User: The target is a bacterial DNA-binding transcriptional regulator of the MarR family.

Target sequence: MSAQEVLAREALKQFRLIFGSARSHFRAVEKACGVSGAQVWVMAVLAERPGLKVSELAEALSIHQSTASNLINKLEKTGLLRRERGKADQRVVRLYLSQAGEAALARAPRPFTGILPYALEQLPVATLRRLIGDLRKVLSHVGEVDETAASKPLSEL

Starting binder, a 65-residue minibinder: SNNLTKEEAKDILQIYWELAMSLRMLAKKTGSEEAKEMRKELKENGRKYMKKRGYEEEYDDFMGF

In silico complex, binder last:
Amino acid sequence: MSAQEVLAREALKQFRLIFGSARSHFRAVEKACGVSGAQVWVMAVLAERPGLKVSELAEALSIHQSTASNLINKLEKTGLLRRERGKADQRVVRLYLSQAGEAALARAPRPFTGILPYALEQLPVATLRRLIGDLRKVLSHVGEVDETAASKPLSEL
Amino acid sequence: SNNLTKEEAKDILQIYWELAMSLRMLAKKTGSEEAKEMRKELKENGRKYMKKRGYEEEYDDFMGF
Repeated sequence: MSAQEVLAREALKQFRLIFGSARSHFRAVEKACGVSGAQVWVMAVLAERPGLKVSELAEALSIHQSTASNLINKLEKTGLLRRERGKADQRVVRLYLSQAGEAALARAPRPFTGILPYALEQLPVATLRRLIGDLRKVLSHVGEVDETAASKPLSEL
Repeated sequence: SNNLTKEEAKDILQIYWELAMSLRMLAKKTGSEEAKEMRKELKENGRKYMKKRGYEEEYDDFMGF
């Protein structure tokens, strides 16, 4: 087995460990809270910054406002989030976790951002820039794979 | 077959979410336009993948579409 093949196998092992850890974490969050990864992140932001408007929440998550509205609607429907209209201007709507939402988040395992974003956040900026470049090189070869290979479940990787 | 179980679909959705948020964090922390573009490509590819398998609504819920 060539040195290149040995190193490639080691890299694959490390990816499997990373994605296995991420999957286990998300399953634990769903078990504790009954919500998606996007929904638990919304809850975590509101726990830290109660009273955000929809536009401010969308900005904090770097998502479109319509996307934030959809997540908020789902959380409100399940009773984990409440809207509150301003007394002085009822067009102003601010967002809060409900008591049930706070209790659910308190049960959720940390980090609320997910394992991989948390782990990457611990690395120096210079290391992250090199990683971005190396990942782009890997991704340039993934685009050469036909659609049949792209349909395989990620759980098999 | 191309059919995913509900549990397999959840695992795949959670991996897409993790990768998208990782690329968001990388773009914010490094200022990298490349990381921003990678995140956009990832989200589009994931949506197409899950739509073909009947999980578009679950994907949109997880990814915040």

Where does the binder sit?

Model: Its first helix runs across the target's F19, F26, W41 and residues 114 to 128. Its second helix meets the target's I132 to L139, and its tail lies near the target's S36 and T67. Every structure and binding effect described here is computed, not measured.

User: Each round modifies the incumbent, the best binder so far. What happens in the first, with I15F and K29P?

Model: The pair is predicted to destabilize the complex severely, leaving no reliable binding pose. In the starting binder, I15 rests against the target's F19, A22 and L154, while K29 hydrogen-bonds to the target backbone at E121 and L123. Phenylalanine could crowd the first site, and proline could disrupt the helix at the second. Their effects cannot be separated.

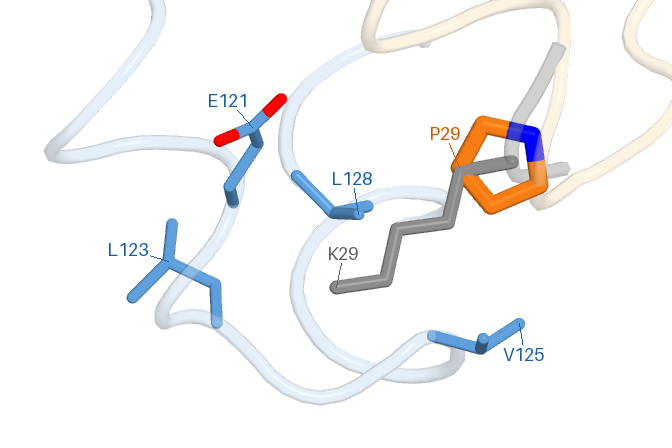
K29P near the target's E121, L123, V125 and L128, with the old side chain gray, the new one orange and target residues blue. Each close-up shows one of several predicted models, with close polar atoms joined by dashes; the description keeps to bonds found in a majority of the models.

User: What about K29R?

Model: Computed binding is essentially unchanged, so the starting binder stays. Arginine keeps lysine's backbone hydrogen bonds, adds one to the target's L120 and loses contact with its V125. Either long, positive side chain seems able to reach these carbonyls.

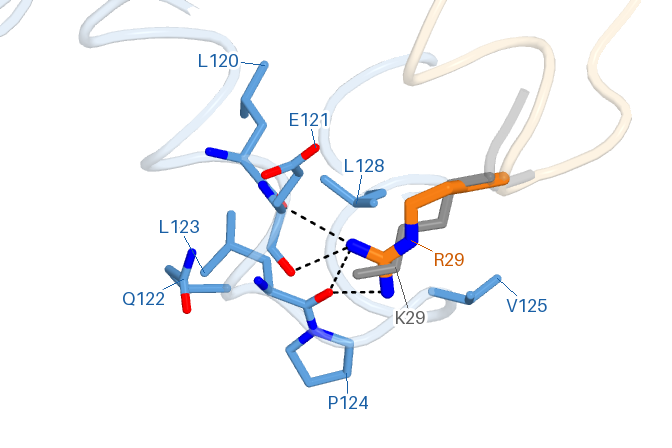
K29R beside the target's L120, E121, L123 and L128.

User: And E18Y with Y49F?

Model: Computed binding goes down sharply, and no dependable pose emerges. The binder's E18 hydrogen-bonds to the target backbone at I115 and L116, and its Y49 to the backbone at S151. The substitutions remove a carboxylate and a hydroxyl, so either loss could matter.

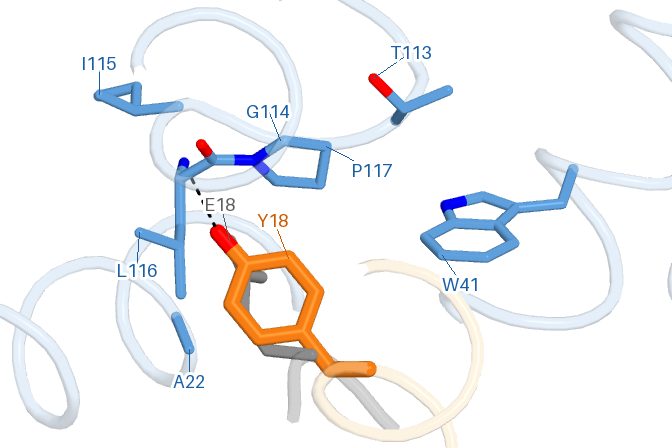
E18Y near the target's W41, G114, I115 and L116.

User: How does S22V fare?

Model: It is predicted to destabilize the complex greatly, again without a trustworthy pose. The binder's S22 sits against the target's L116. Valine is larger and branches close to the backbone, so the likely problem is lack of room.

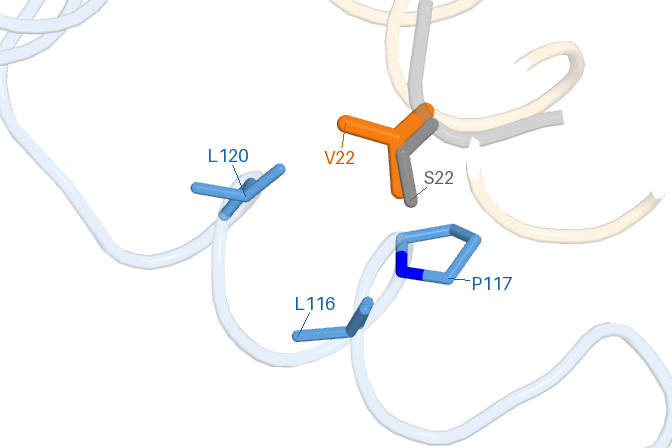
S22V by the target's L116, P117 and L120.

User: Next come I12T and Q14N.

Model: Computed binding goes up, and this pair becomes the incumbent. In helix 1, the shorter N14 keeps glutamine's contact with the target's F26 and adds a hydrogen bond to its G37 backbone. T12 only grazes the target's P153, where isoleucine packs properly, while the binder's E8 picks up contact with that proline. The new hydrogen bond may help, but neither substitution is tested alone.

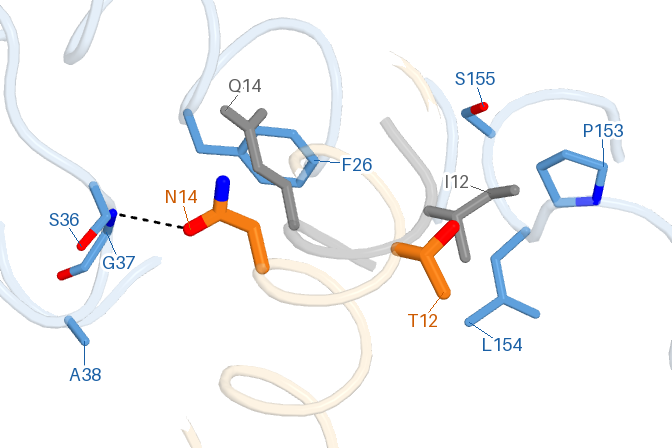
Q14N and I12T with the target's F26, G37, P153 and L154.

User: What do E7I and A35F do?

Model: Together they are predicted to destabilize the complex heavily. The binder's E7 loses its salt bridge to the target's R27. In helix 2, F35 meets the target's I132 as alanine does, but with far more bulk. Contacts from the binder's L19, S22 and T30 are also lost, which suggests the ring shifts the fit, though the missing charge may contribute.

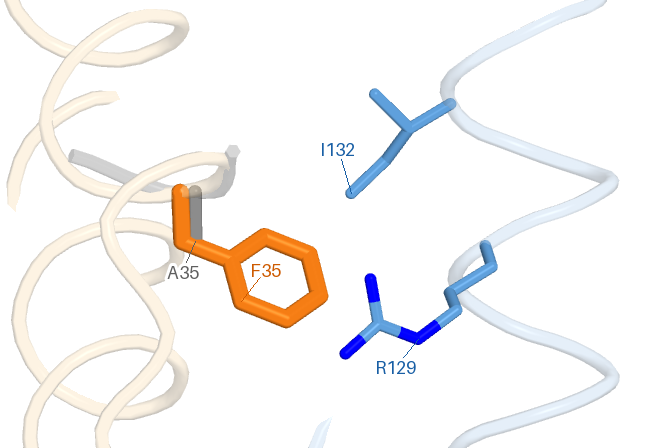
A35F near the target's R129 and I132, with the old binder superimposed on the new pose.

User: And M25I?

Model: Computed binding holds level, and the incumbent stays. Both side chains touch the target's E121, with isoleucine exchanging its L120 for its P117. This looks like an even trade of nonpolar contacts.

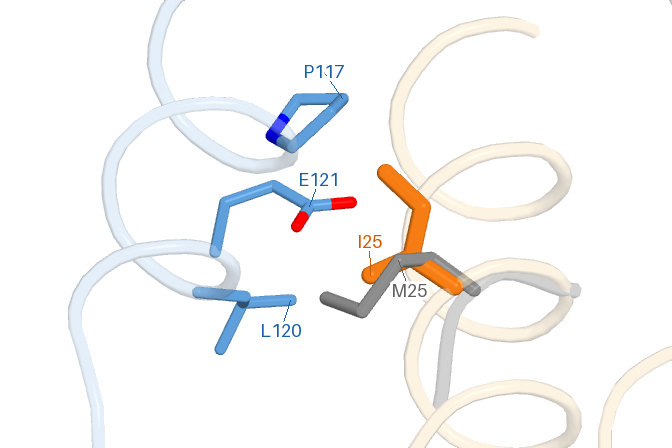
M25I beside the target's P117, L120 and E121.

User: How about E34I with K52N?

Model: Computed binding goes down. Helix 2 loses its salt bridges from E34 to the target's R136 and from K52 to the target's E147. Isoleucine still lies against the target's I132 and R136 but cannot pair with the charge, and asparagine finds no lasting partner. This round cannot say which loss matters more.

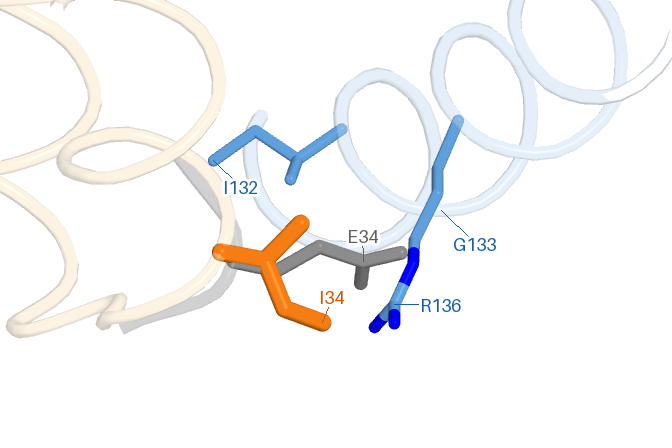
E34I next to the target's I132 and R136.

User: What does E18N do?

Model: This single substitution is predicted to destabilize the complex severely. Asparagine touches the target's F26 and P117 but loses the hydrogen bonds to the backbone of I115 and L116. Glutamate's reach and charge probably suit those backbone NH groups, an explanation that also fits the earlier pair containing E18Y.

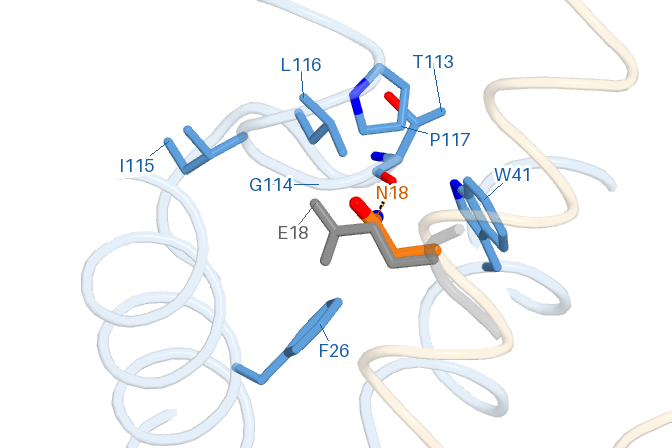
E18N among the target's F26, I115, L116 and P117.

User: And K52H?

Model: Computed binding barely moves, and the substitution is not kept. Histidine gives up the salt bridge to the target's E147 without a steady replacement. That bridge appears dispensable, which makes E34I the likelier cause of the drop with K52N.

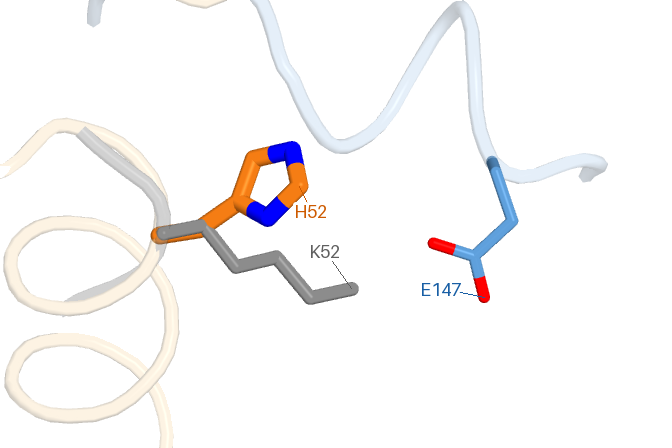
K52H and the target's E147.

User: What happens when M25I is combined with M38W?

Model: The combination is predicted to stabilize the complex and becomes the incumbent. In helix 2, W38 keeps methionine's contacts with the target's L135, R136 and L139 and extends to I132. The binder's I25 touches the target's P117, L120 and E121. Since M25I alone is neutral, the gain probably comes from the broad indole covering this largely hydrophobic patch, though the two could cooperate.

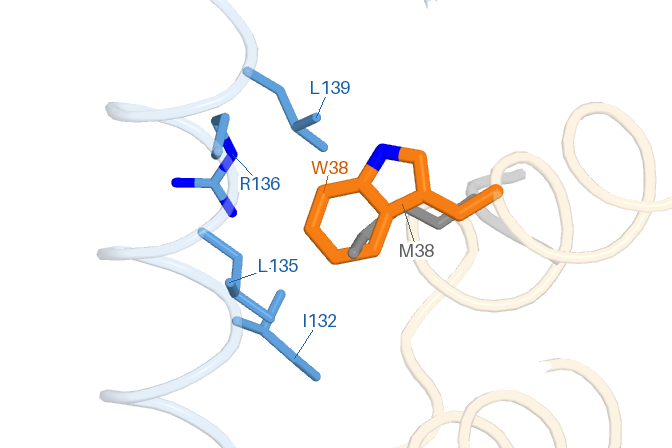
M38W against the target's I132, L135, R136 and L139.

User: Next is M21Q.

Model: Computed binding stays about the same, as does the incumbent. Glutamine retains methionine's contact with the target's W41 and adds a hydrogen bond to its L61 backbone. The cost of taking a polar group out of water may offset that bond.

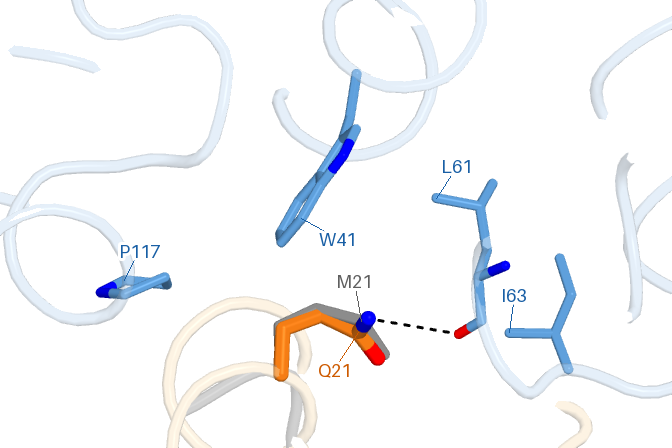
M21Q near the target's W41, L61, I63 and P117.

User: And K43R?

Model: No real change in binding is predicted, so it is not carried forward. Either side chain on helix 2 only brushes the target's H64, as expected for a peripheral position.

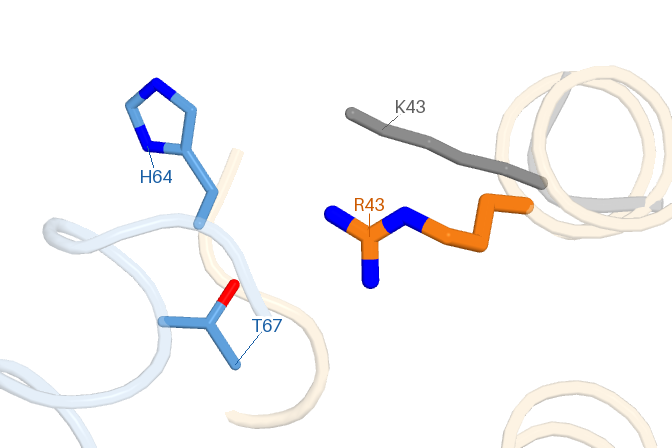
K43R near the target's H64 and T67.

User: What about L26I?

Model: Computed binding goes down. The binder's leucine contacts the target's L120, L128 and I132, whereas isoleucine misses L128. The two are equally large, so shape is the likely cause: leucine branches farther from the backbone and seems to fill this hydrophobic cluster better.

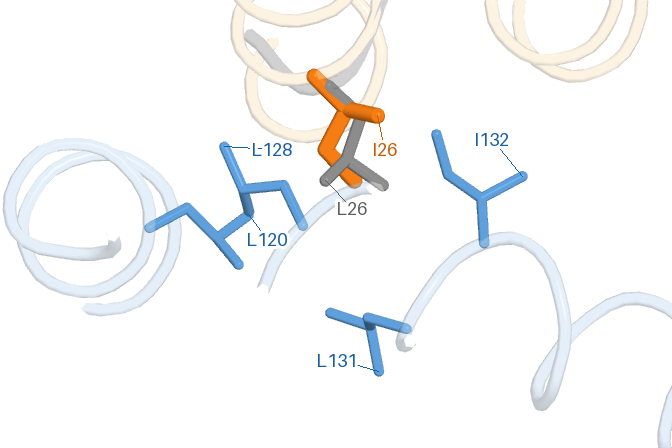
L26I among the target's L120, L128 and I132.

User: How do E8L and D61R fare?

Model: They are predicted to destabilize the complex. The binder's L8 gains a contact with the target's E156, a poor partner for a nonpolar side chain. In helix 3, R61 loses aspartate's hydrogen bond to the target's N70 and brings positive charge near the target's K74. Either substitution could be responsible.

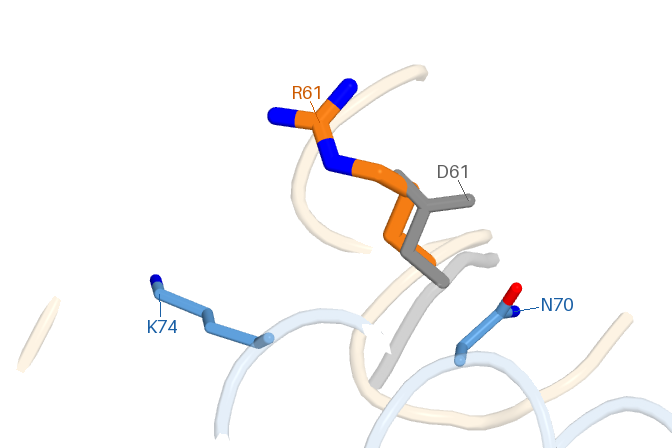
D61R near the target's N70 and K74.

User: And M21F with G64T?

Model: Computed binding goes down steeply. The binder's F21 touches the target's T113 and P117 as well as W41, but the binder's R24 and K29 lose hydrogen bonds. In the tail, T64 loses glycine's backbone hydrogen bonds to the target's H64 and T67. Added bulk at either site may upset the fit.

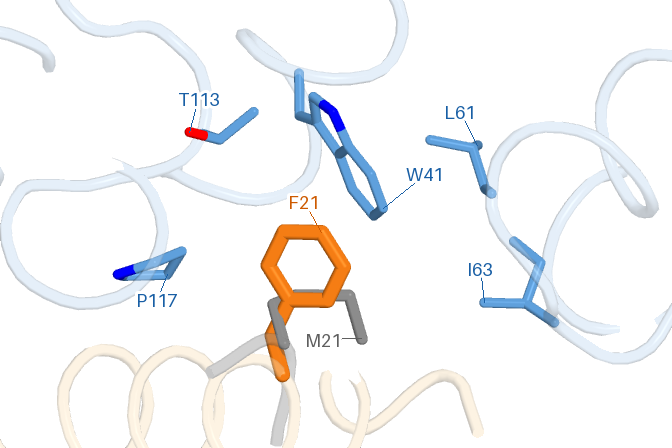
M21F beside the target's W41, T113 and P117.

User: What does E34S do?

Model: It is predicted to destabilize the complex. Serine hydrogen-bonds to the target's R136 but lacks glutamate's salt bridge and packing. Along with the E34I pair, this suggests the arginine favors a negative partner over a merely polar or nonpolar one.

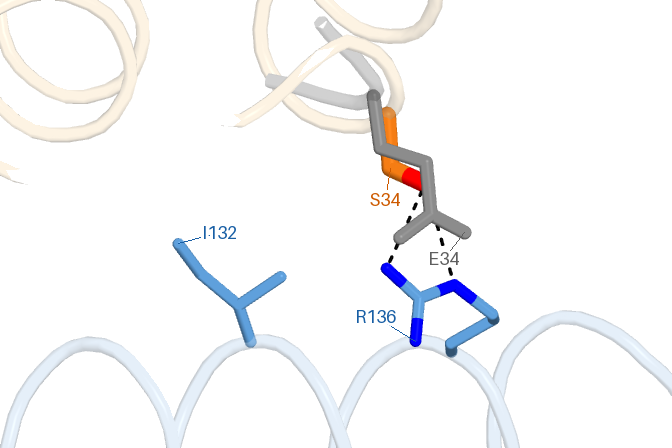
E34S with the target's I132 and R136.

User: How about G64A?

Model: Computed binding goes up, giving a new incumbent. Alanine gives up glycine's backbone hydrogen bonds to the target's H64 and T67 and settles against its L71. Elsewhere, the binder's W17 gains a hydrogen bond to the target's T113 backbone, while the binder's N14 loses its bond to the target's G37. A methyl group may suit the leucine surface where threonine does not, though the wider rearrangement could also contribute.

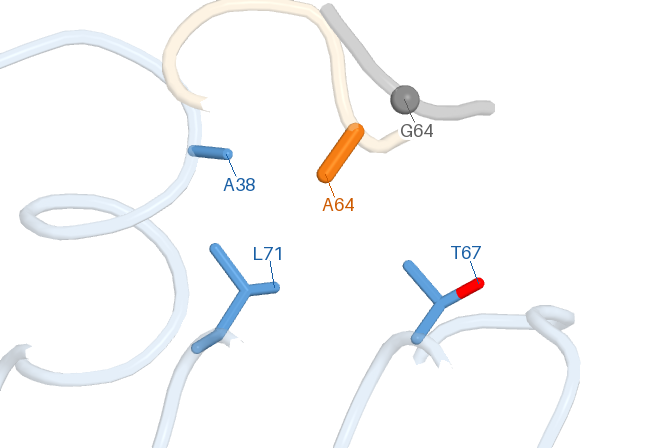
G64A near the target's A38, T67 and L71, with the old binder superimposed on the new pose.

User: And M21Y?

Model: A large destabilization of the complex is predicted. Tyrosine touches the target's W41 in addition to P117, but the binder's E18 loses packing against the target's I115, and its I25 loses the target's L120. With glutamine tolerated and the M21F pair faring badly, this position appears to accept a flexible chain but not a rigid ring.

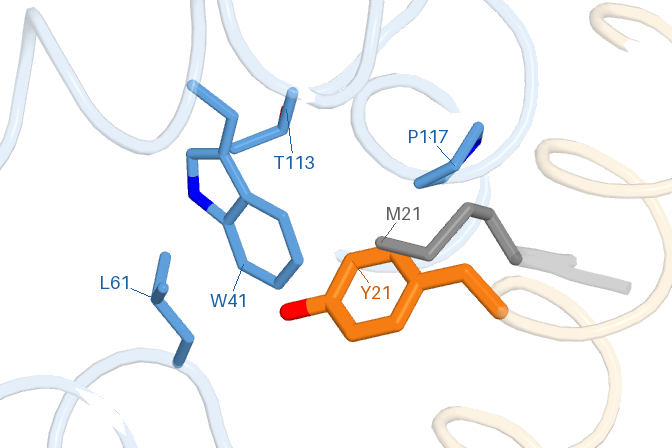
M21Y near the target's W41, L61, T113 and P117.

User: Which design is best overall?

Model: The one carrying I12T, Q14N, M25I, M38W and G64A. Its computed binding is far above that of the start, and its interface is modelled with confidence.

Final sequence: SNNLTKEEAKDTLNIYWELAMSLRILAKKTGSEEAKEWRKELKENGRKYMKKRGYEEEYDDFMAF

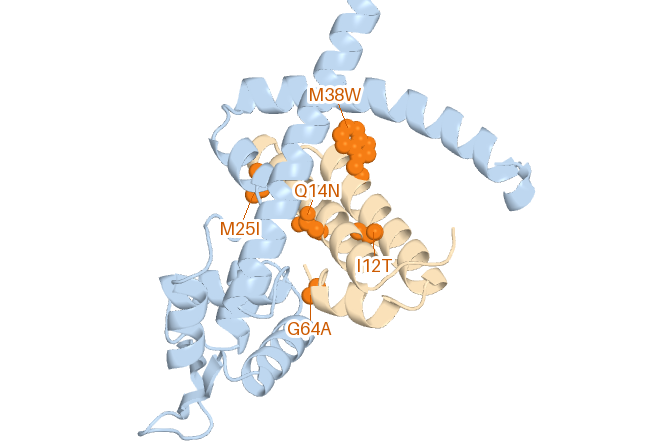
The whole final complex, with the target pale blue, the binder pale orange and side chains that differ from the start as orange spheres.

User: So what does this target want from a binder?

Model: The predictions favor well-placed charges on helices 1 and 2: glutamate at binder position 18 for the target's I115 and L116 backbone, glutamate at 34 for its R136, and lysine or arginine at 29 for its E121 and L123 carbonyls.

They also favor hydrophobic groups of the appropriate shape: leucine at binder position 26 for the target's L120, L128 and I132, probably tryptophan at 38 for the patch from I132 to L139, and alanine at 64 against L71. Binder position 22 does better with small serine than valine, 21 takes methionine or glutamine, and 25 takes methionine or isoleucine. T12 and N14 are supported only as a pair, while 43 and 52 tolerate the substitutions tried.

The predictions argue against aromatic rings at binder position 21, branching near the backbone at 22 or 26, and removing the carboxylate at 18 or 34. Proline at 29, phenylalanine at 15 or 35 and arginine at 61 are suspect, but appear only in pairs. Extra contacts seem to help only when the surrounding fit survives.